Nanobody edits against an Mrr-like N-terminal domain protein

The target is a bacterial restriction system protein containing an Mrr-like N-terminal domain.

Target sequence: MAIPDFQSTMLPLLQFAGDGKEHSLRESIDALADHFRLTEAERKELLPSGYQPILDNRVSWARTYLTRAGLLKSTRRGHYAIADLGRQVLAENPDRLSTRFLMQFEAFREFHTTRRDRSASESVATEEKENQSITPEESLESAYERLREELANEILQQVKAMS

Starting nanobody, numbered sequentially along the chain rather than by an antibody scheme: QVQLQESGGGLVQAGGSLRLSCAAAGRTSSIISMGWFRQAPGKEREFVGTMNWDDDDTYYADSVKGRFIISRDNAKNTVYLQMNSLKPEDTAVYYCAALVRLPGSILQRYYWGQGTQVTVSS

Folding the sequences together gives this model.
Amino acid sequence: MAIPDFQSTMLPLLQFAGDGKEHSLRESIDALADHFRLTEAERKELLPSGYQPILDNRVSWARTYLTRAGLLKSTRRGHYAIADLGRQVLAENPDRLSTRFLMQFEAFREFHTTRRDRSASESVATEEKENQSITPEESLESAYERLREELANEILQQVKAMS
Amino acid sequence: QVQLQESGGGLVQAGGSLRLSCAAAGRTSSIISMGWFRQAPGKEREFVGTMNWDDDDTYYADSVKGRFIISRDNAKNTVYLQMNSLKPEDTAVYYCAALVRLPGSILQRYYWGQGTQVTVSS
């Protein structure tokens, strides 16, 4: 019933690519929505900004993480296929893929460290906090919504003071 | 459940050829692909090649492309690995692997054979 979190989409996404064929991101989102038995309402549920569906955003980042870890490879714009390393990971029959699991791959450590360094001014959180189930866009949306609320409250106070 | 049985391993001189076979038994109708992985002493198991059961498309690791050929027989429950132009670095235990679809989902599980030793002498 609930929309799967970002980390919960990684293993099914890698499994979907297991046939070795080239797949599009849209194709993959639809397959995962079917796998998780999401309702039409859940498939269409948007980020707070209204910019894109929550599932679409989470699967897109799962594809990015798997690609940066070397488990998927980009074939052309918007398309990907499983890489040899991805086949090797699937062959171990893992129960779950997580950000912590991806840290074993050097390319992913470099990607993850660079992204974390660029956001370090906001938090001294441990890697365990960064293993949580939100995407960068979800983080940004939360911050933007808080700013919007603060601005709306300031405007409301100014209107009350004028009357 | 899928059970896999490899055969055909052995000792061969560099430049030689060897053919491995793998027969599948059990719930073979759910097989998505069959293929081969290998593990040399002291190394991680690595992908060699696979054949998709629905369209016979094949995929190979770069290290074996052009030298190894995967095929299947008409019964479609047996896959072969024809290994040509063998090199000492091809020495490994070769494992047959089948990727099998779990009922009612995109979830998949690998099933493994026991492995067969291939030794390429220089």

The structures and effects described here are computed predictions, and none has been verified by measurement.

The first candidate carries Tyr110Asn in CDR3, which probably leaves the binder holding the target less tightly, according to the prediction. In the parent, meaning the best design so far, Tyr110 rests against target Leu90 and Ala91, and its backbone hydrogen-bonds to target Asn93. Asparagine keeps the Ala91 and Asn93 contacts and adds a hydrogen bond to the Ala91 backbone, but no longer reaches Leu90. A small polar group seems a poor substitute for a ring against this nonpolar stretch of helix. Tyr110 stays.

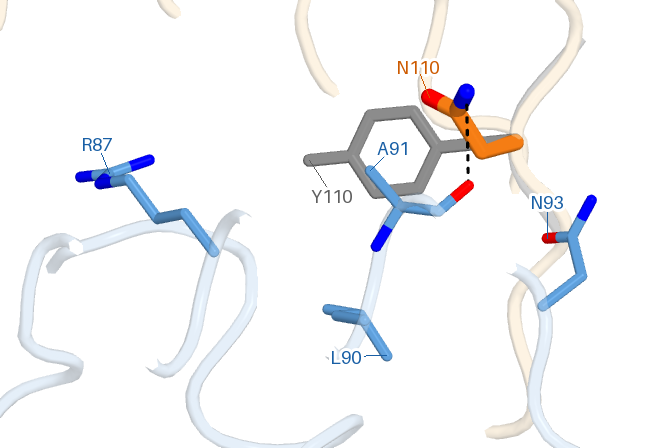
Tyr110Asn beside target Arg87, Leu90, Ala91 and Asn93, with the old side chain in gray, the new one in orange and target residues in blue. In every panel, a dashed line is a polar contact in that particular model; the description keeps to bonds found in a majority of the models.

Next is Thr50Asp+Tyr110Ile, in CDR2 and CDR3: the binder is predicted to bind much more loosely. The parent's Thr50 only grazes target Arg87, while Tyr110 covers Leu90 and Ala91. Aspartate might in principle pair with the arginine, and isoleucine is still hydrophobic, but the candidate has no reliable modelled placement on the target. There are no new contacts to read, and neither edit can be blamed separately. Both are dropped.

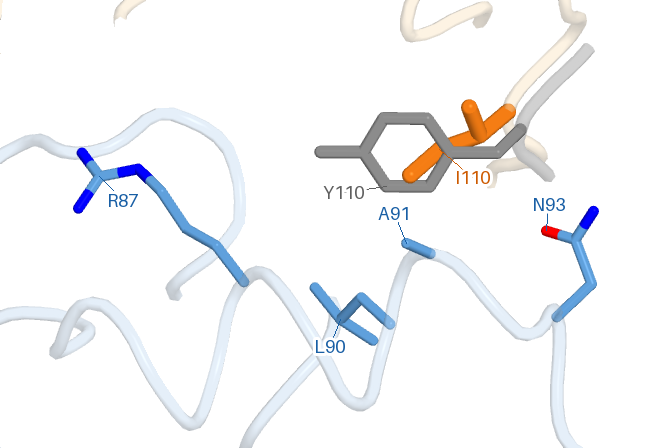
The Tyr110Ile edit, with target Arg87, Leu90, Ala91 and Asn93.

The thing to know about Asn52Asp, in CDR2, is that it greatly weakens the predicted interaction. Asn52 hydrogen-bonds to the backbone of Asp19 in a target loop. Aspartate trades this bond for a salt bridge with target Lys21, while binder Tyr59 loses contact with target Gly20 and binder Ile106 with target Pro12. The likely reason is that an amide can donate a hydrogen bond to a backbone carbonyl and a carboxylate cannot. The new charge may also add little, since binder Asp54 and Asp55 already pair with Lys21 in the parent. Asn52 is retained.

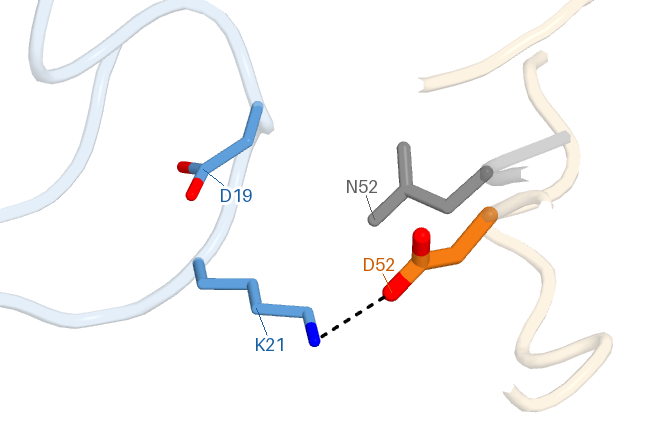
The Asn52Asp edit, with target Asp19 and Lys21.

After Asp54Trp, also in CDR2, the binder is expected to bind more loosely. The salt bridge from Asp54 to target Lys21 disappears, and the tryptophan finds no lasting contact. Binder Asp57 forms a bridge to Lys21 instead, so the exchange of contacts does not clearly explain the decline. One possibility is that a large aromatic group with nothing to lie against suits this loop poorly. The parent is unchanged.

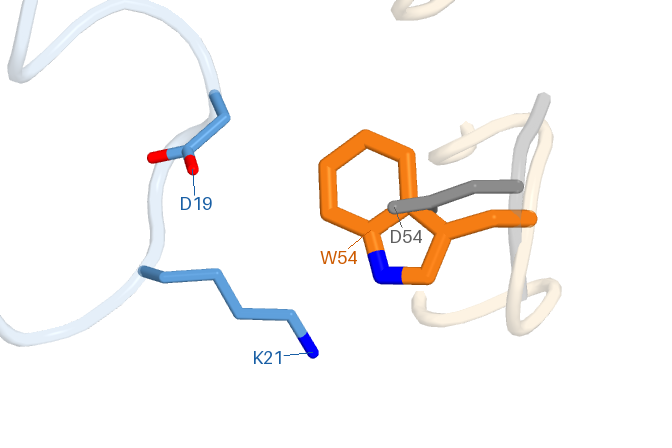
The Asp54Trp edit, with target Asp19 and Lys21.

Asp55Gln+Tyr59Phe, both in CDR2, on the target: a probable wash in predicted binding. Neutral glutamine replaces the salt bridge from Asp55 to target Lys21 with a glancing contact. Phenylalanine remains against target Gly20 but loses the tyrosine's contact with Arg87. Together these losses appear tolerable, perhaps because binder Asp54 is still available to the lysine and the ring at 59 is preserved. Neither edit is carried forward.

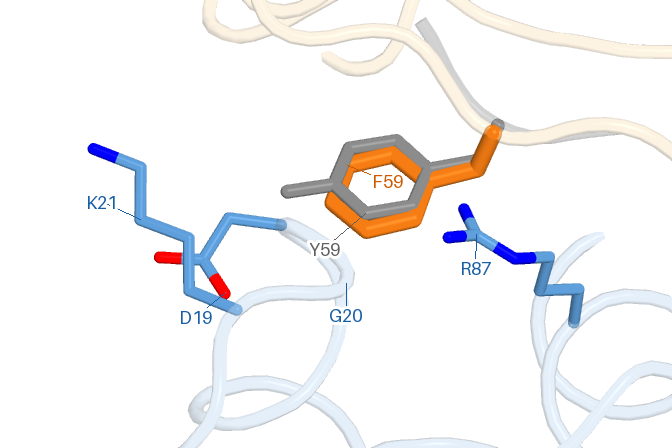
The Tyr59Phe edit, with target Asp19, Gly20, Lys21 and Arg87.

Once Gly104Arg is made in CDR3, the binder is predicted to grip the target about as tightly as the parent does. The glycine has no consistent target contact, and the arginine brings its positive charge near that of target Arg37. Like charges repel, but a long, flexible side chain at the edge of an interface may be able to turn toward water at little cost. Gly104 stays.

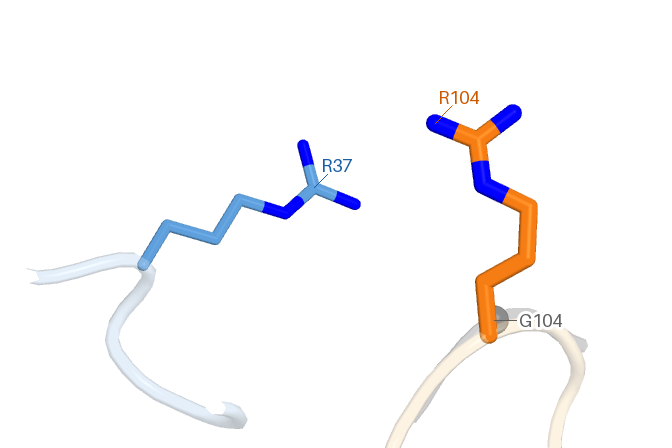
The Gly104Arg edit, with target Arg37.

Asp55Trp+Tyr110Ser, in CDR2 and CDR3, probably leaves the binder far more weakly bound in the model. The pair removes both an acidic partner of target Lys21 and the ring that lies against target Leu90 and Ala91. No dependable bound arrangement emerges, so the new side chains cannot be assigned contacts, and this candidate alone cannot divide the damage between them. The parent stands.

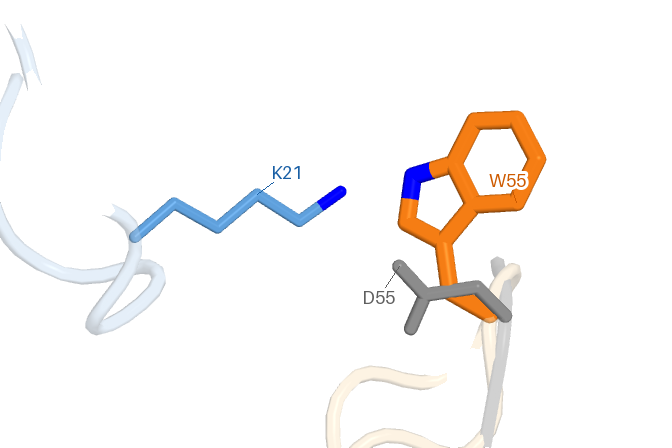
The Asp55Trp edit and target Lys21, with the variant laid onto the parent's pose.

As for Tyr110Ser by itself, the binder is predicted to bind much more loosely. Serine still touches target Ala91 and keeps the backbone hydrogen bond to Asn93, but the Leu90 contact is gone, as it is with asparagine. The backbone bond is apparently not enough without a side chain that covers the leucine. This edit could account for a large drop in the preceding pair even without Asp55Trp. It is discarded.

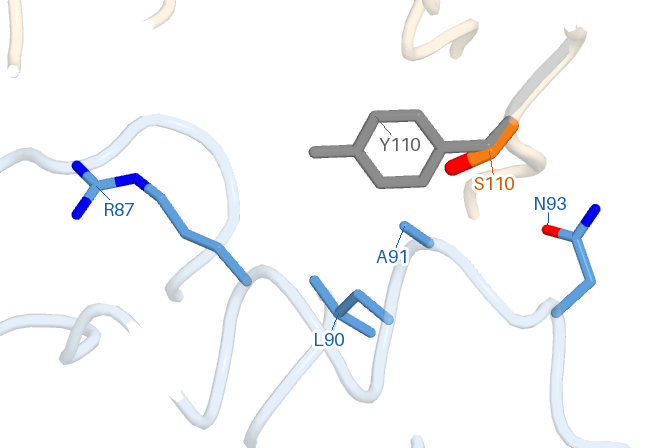
The Tyr110Ser edit, with target Arg87, Leu90, Ala91 and Asn93.

What matters about Leu107Thr, in CDR3, is that it strengthens the predicted interaction. Leucine leans against target His35, whereas threonine only brushes His35 and Gln15. These lighter contacts do not explain the gain. A smaller, more polar residue may suit these polar neighbours, or its branching near the backbone may help shape the loop. The candidate with Thr107 becomes the parent.

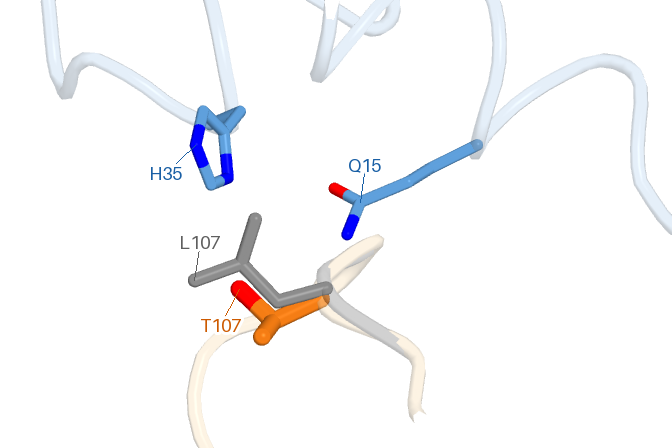
The Leu107Thr edit, with target Gln15 and His35.

After Arg109Thr, two residues along CDR3, the modelled binder likely binds more loosely. Arginine lies against target Asn93, which the shorter threonine scarcely reaches. The neighbouring binder residue Gln108 also loses the hydrogen bond from its backbone to target Gln15. The long side chain may therefore both supply contact and help hold this part of the loop in place. Arg109 is kept.

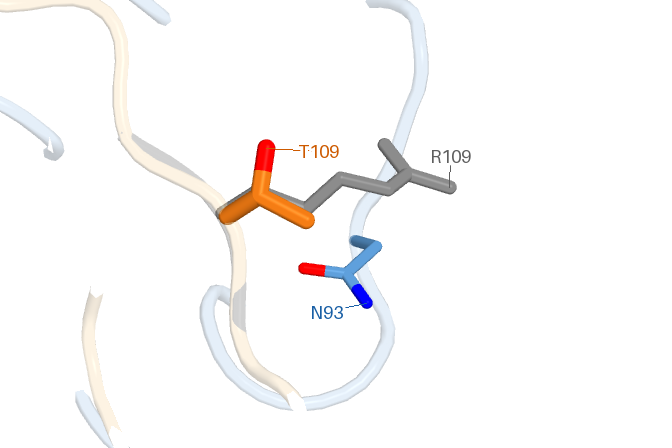
The Arg109Thr edit, with target Asn93.

Ser33Thr+Asp54Lys, in CDR1 and CDR2, on the target: a probable improvement in predicted binding. Ser33 has no stable contact, while threonine, with its extra methyl group, meets target Asp19. Lys54 gives up the salt bridge to target Lys21 and makes no lasting contact of its own. Around them, binder Ile32 now touches Asp19, Asp57 pairs with Lys21, and Tyr59 hydrogen-bonds to the backbone of target Gly20.

The binder seems to settle more closely around this target loop, although neither edit can take the credit alone. Asp57 also steps in with Asp54Trp, where predicted binding falls, so that switch is not a sufficient explanation. Both edits join Thr107 in the new parent.

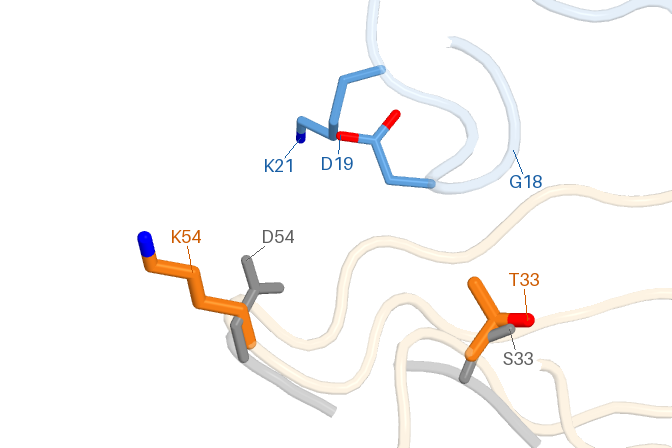
The Ser33Thr+Asp54Lys edits, with target Gly18, Asp19 and Lys21.

Once Thr50Leu+Asp57Ala is made in CDR2, the binder is expected to grip more loosely than the parent does. Leucine makes fuller contact with target Arg87 than threonine does, but alanine cannot keep the salt bridge to Lys21 and only skims it. Binder Ile106 also loses contact with target Phe16. With Asp54 already replaced, removing another acidic partner of Lys21 is a plausible cost, though the leucine may contribute too. Neither edit is kept.

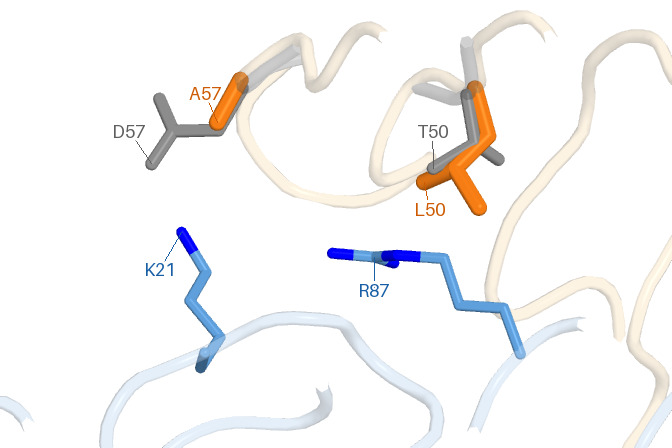
The Thr50Leu+Asp57Ala edits, with target Lys21 and Arg87.

Tyr110Phe in CDR3 probably leaves predicted binding about as tight as the parent's. Phenylalanine preserves the contacts with target Leu90 and Ala91 and the backbone hydrogen bond to Asn93. Set beside asparagine and serine, which both lose Leu90, this suggests that the ring does the work and the hydroxyl is dispensable. With nothing gained, Tyr110 remains.

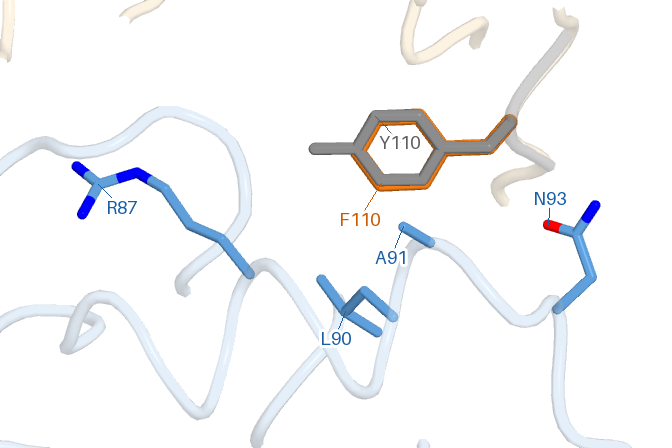
The Tyr110Phe edit, with target Arg87, Leu90, Ala91 and Asn93.

Regarding Gln108Thr in CDR3, the binder is predicted to bind more tightly. In the parent, glutamine lies against target Gln15 and hydrogen-bonds to its backbone. Threonine keeps the close contact, but the hydrogen bond now comes from the binder's own backbone. A short, branched side chain may favor a loop shape suited to this bond, with less flexibility to give up on binding. Thr108 is carried into the new parent.

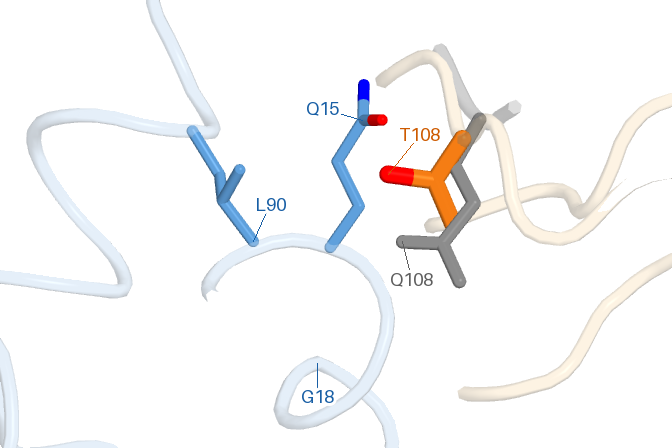
The Gln108Thr edit, with target Gln15, Gly18 and Leu90.

The point about Leu99Ile+Thr108Lys, both in CDR3, is that it greatly weakens the predicted interaction. The parent's Leu99 sits against target Gly18, and Thr108 against Gln15. Isoleucine moves the branch point closer to the backbone, and lysine introduces a long, charged chain. Either could disturb a close fit, but the model finds no trustworthy complex, leaving the cause unresolved. Both edits are dropped.

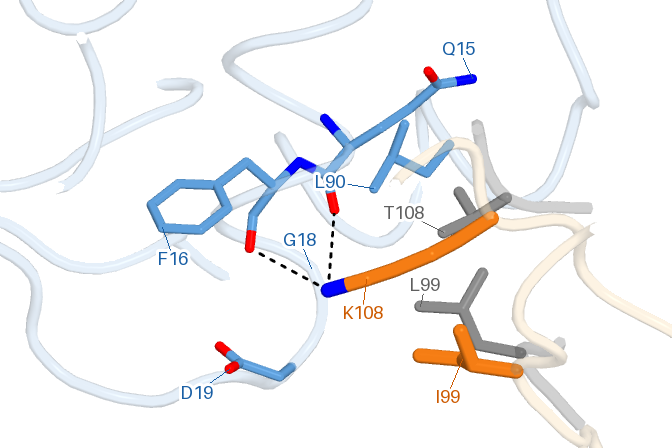
The Leu99Ile+Thr108Lys edits, with target Gln15, Phe16, Gly18, Asp19 and Leu90.

The best design overall carries Ser33Thr+Asp54Lys+Leu107Thr+Gln108Thr. It is predicted to bind far better than the starting nanobody, and its interface is modelled with confidence.

Final sequence: QVQLQESGGGLVQAGGSLRLSCAAAGRTSSIITMGWFRQAPGKEREFVGTMNWKDDDTYYADSVKGRFIISRDNAKNTVYLQMNSLKPEDTAVYYCAALVRLPGSITTRYYWGQGTQVTVSS

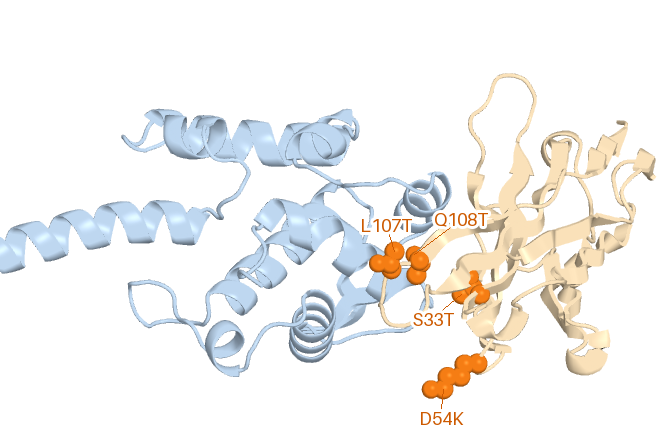
The final complex, with the target in pale blue, the binder in pale orange and side chains that differ from the start as orange spheres.

Against the target helix spanning Asp84 to Ala91, the predictions favor aromatic side chains. Binder position 110 needs a ring, tyrosine or phenylalanine, over Leu90 and Ala91, with the long Arg109 beside it reaching target Asn93. Framework Phe37, Phe47 and Trp112 also lie against this helix, though they are not varied here.

At the target loop from Asp19 to Lys21, the predictions favor a neutral hydrogen-bond donor at binder position 52, an aromatic residue at 59 against Gly20, and acidic partners for Lys21, supplied here by Asp55 and Asp57. Position 54 need not be acidic, at least when Lys54 accompanies Thr33. Near target Gln15, compact threonines are favored at binder positions 107 and 108. Around them, binder Arg101 hydrogen-bonds to the Gln15 backbone, Leu99 meets target Gly18, and the hydrophobic Ile106 contacts target Pro12, Phe16, Leu32 and His35.

The predictions argue against small polar residues at binder position 110, aspartate at 52, tryptophan at 54 and shortening Arg109 to threonine. They also disfavor Thr50Asp+Tyr110Ile, Thr50Leu+Asp57Ala and Leu99Ile+Thr108Lys as pairs. A new hydrogen bond or salt bridge is not favored when it comes at the price of the Leu90 contact or the bond to the Asp19 backbone.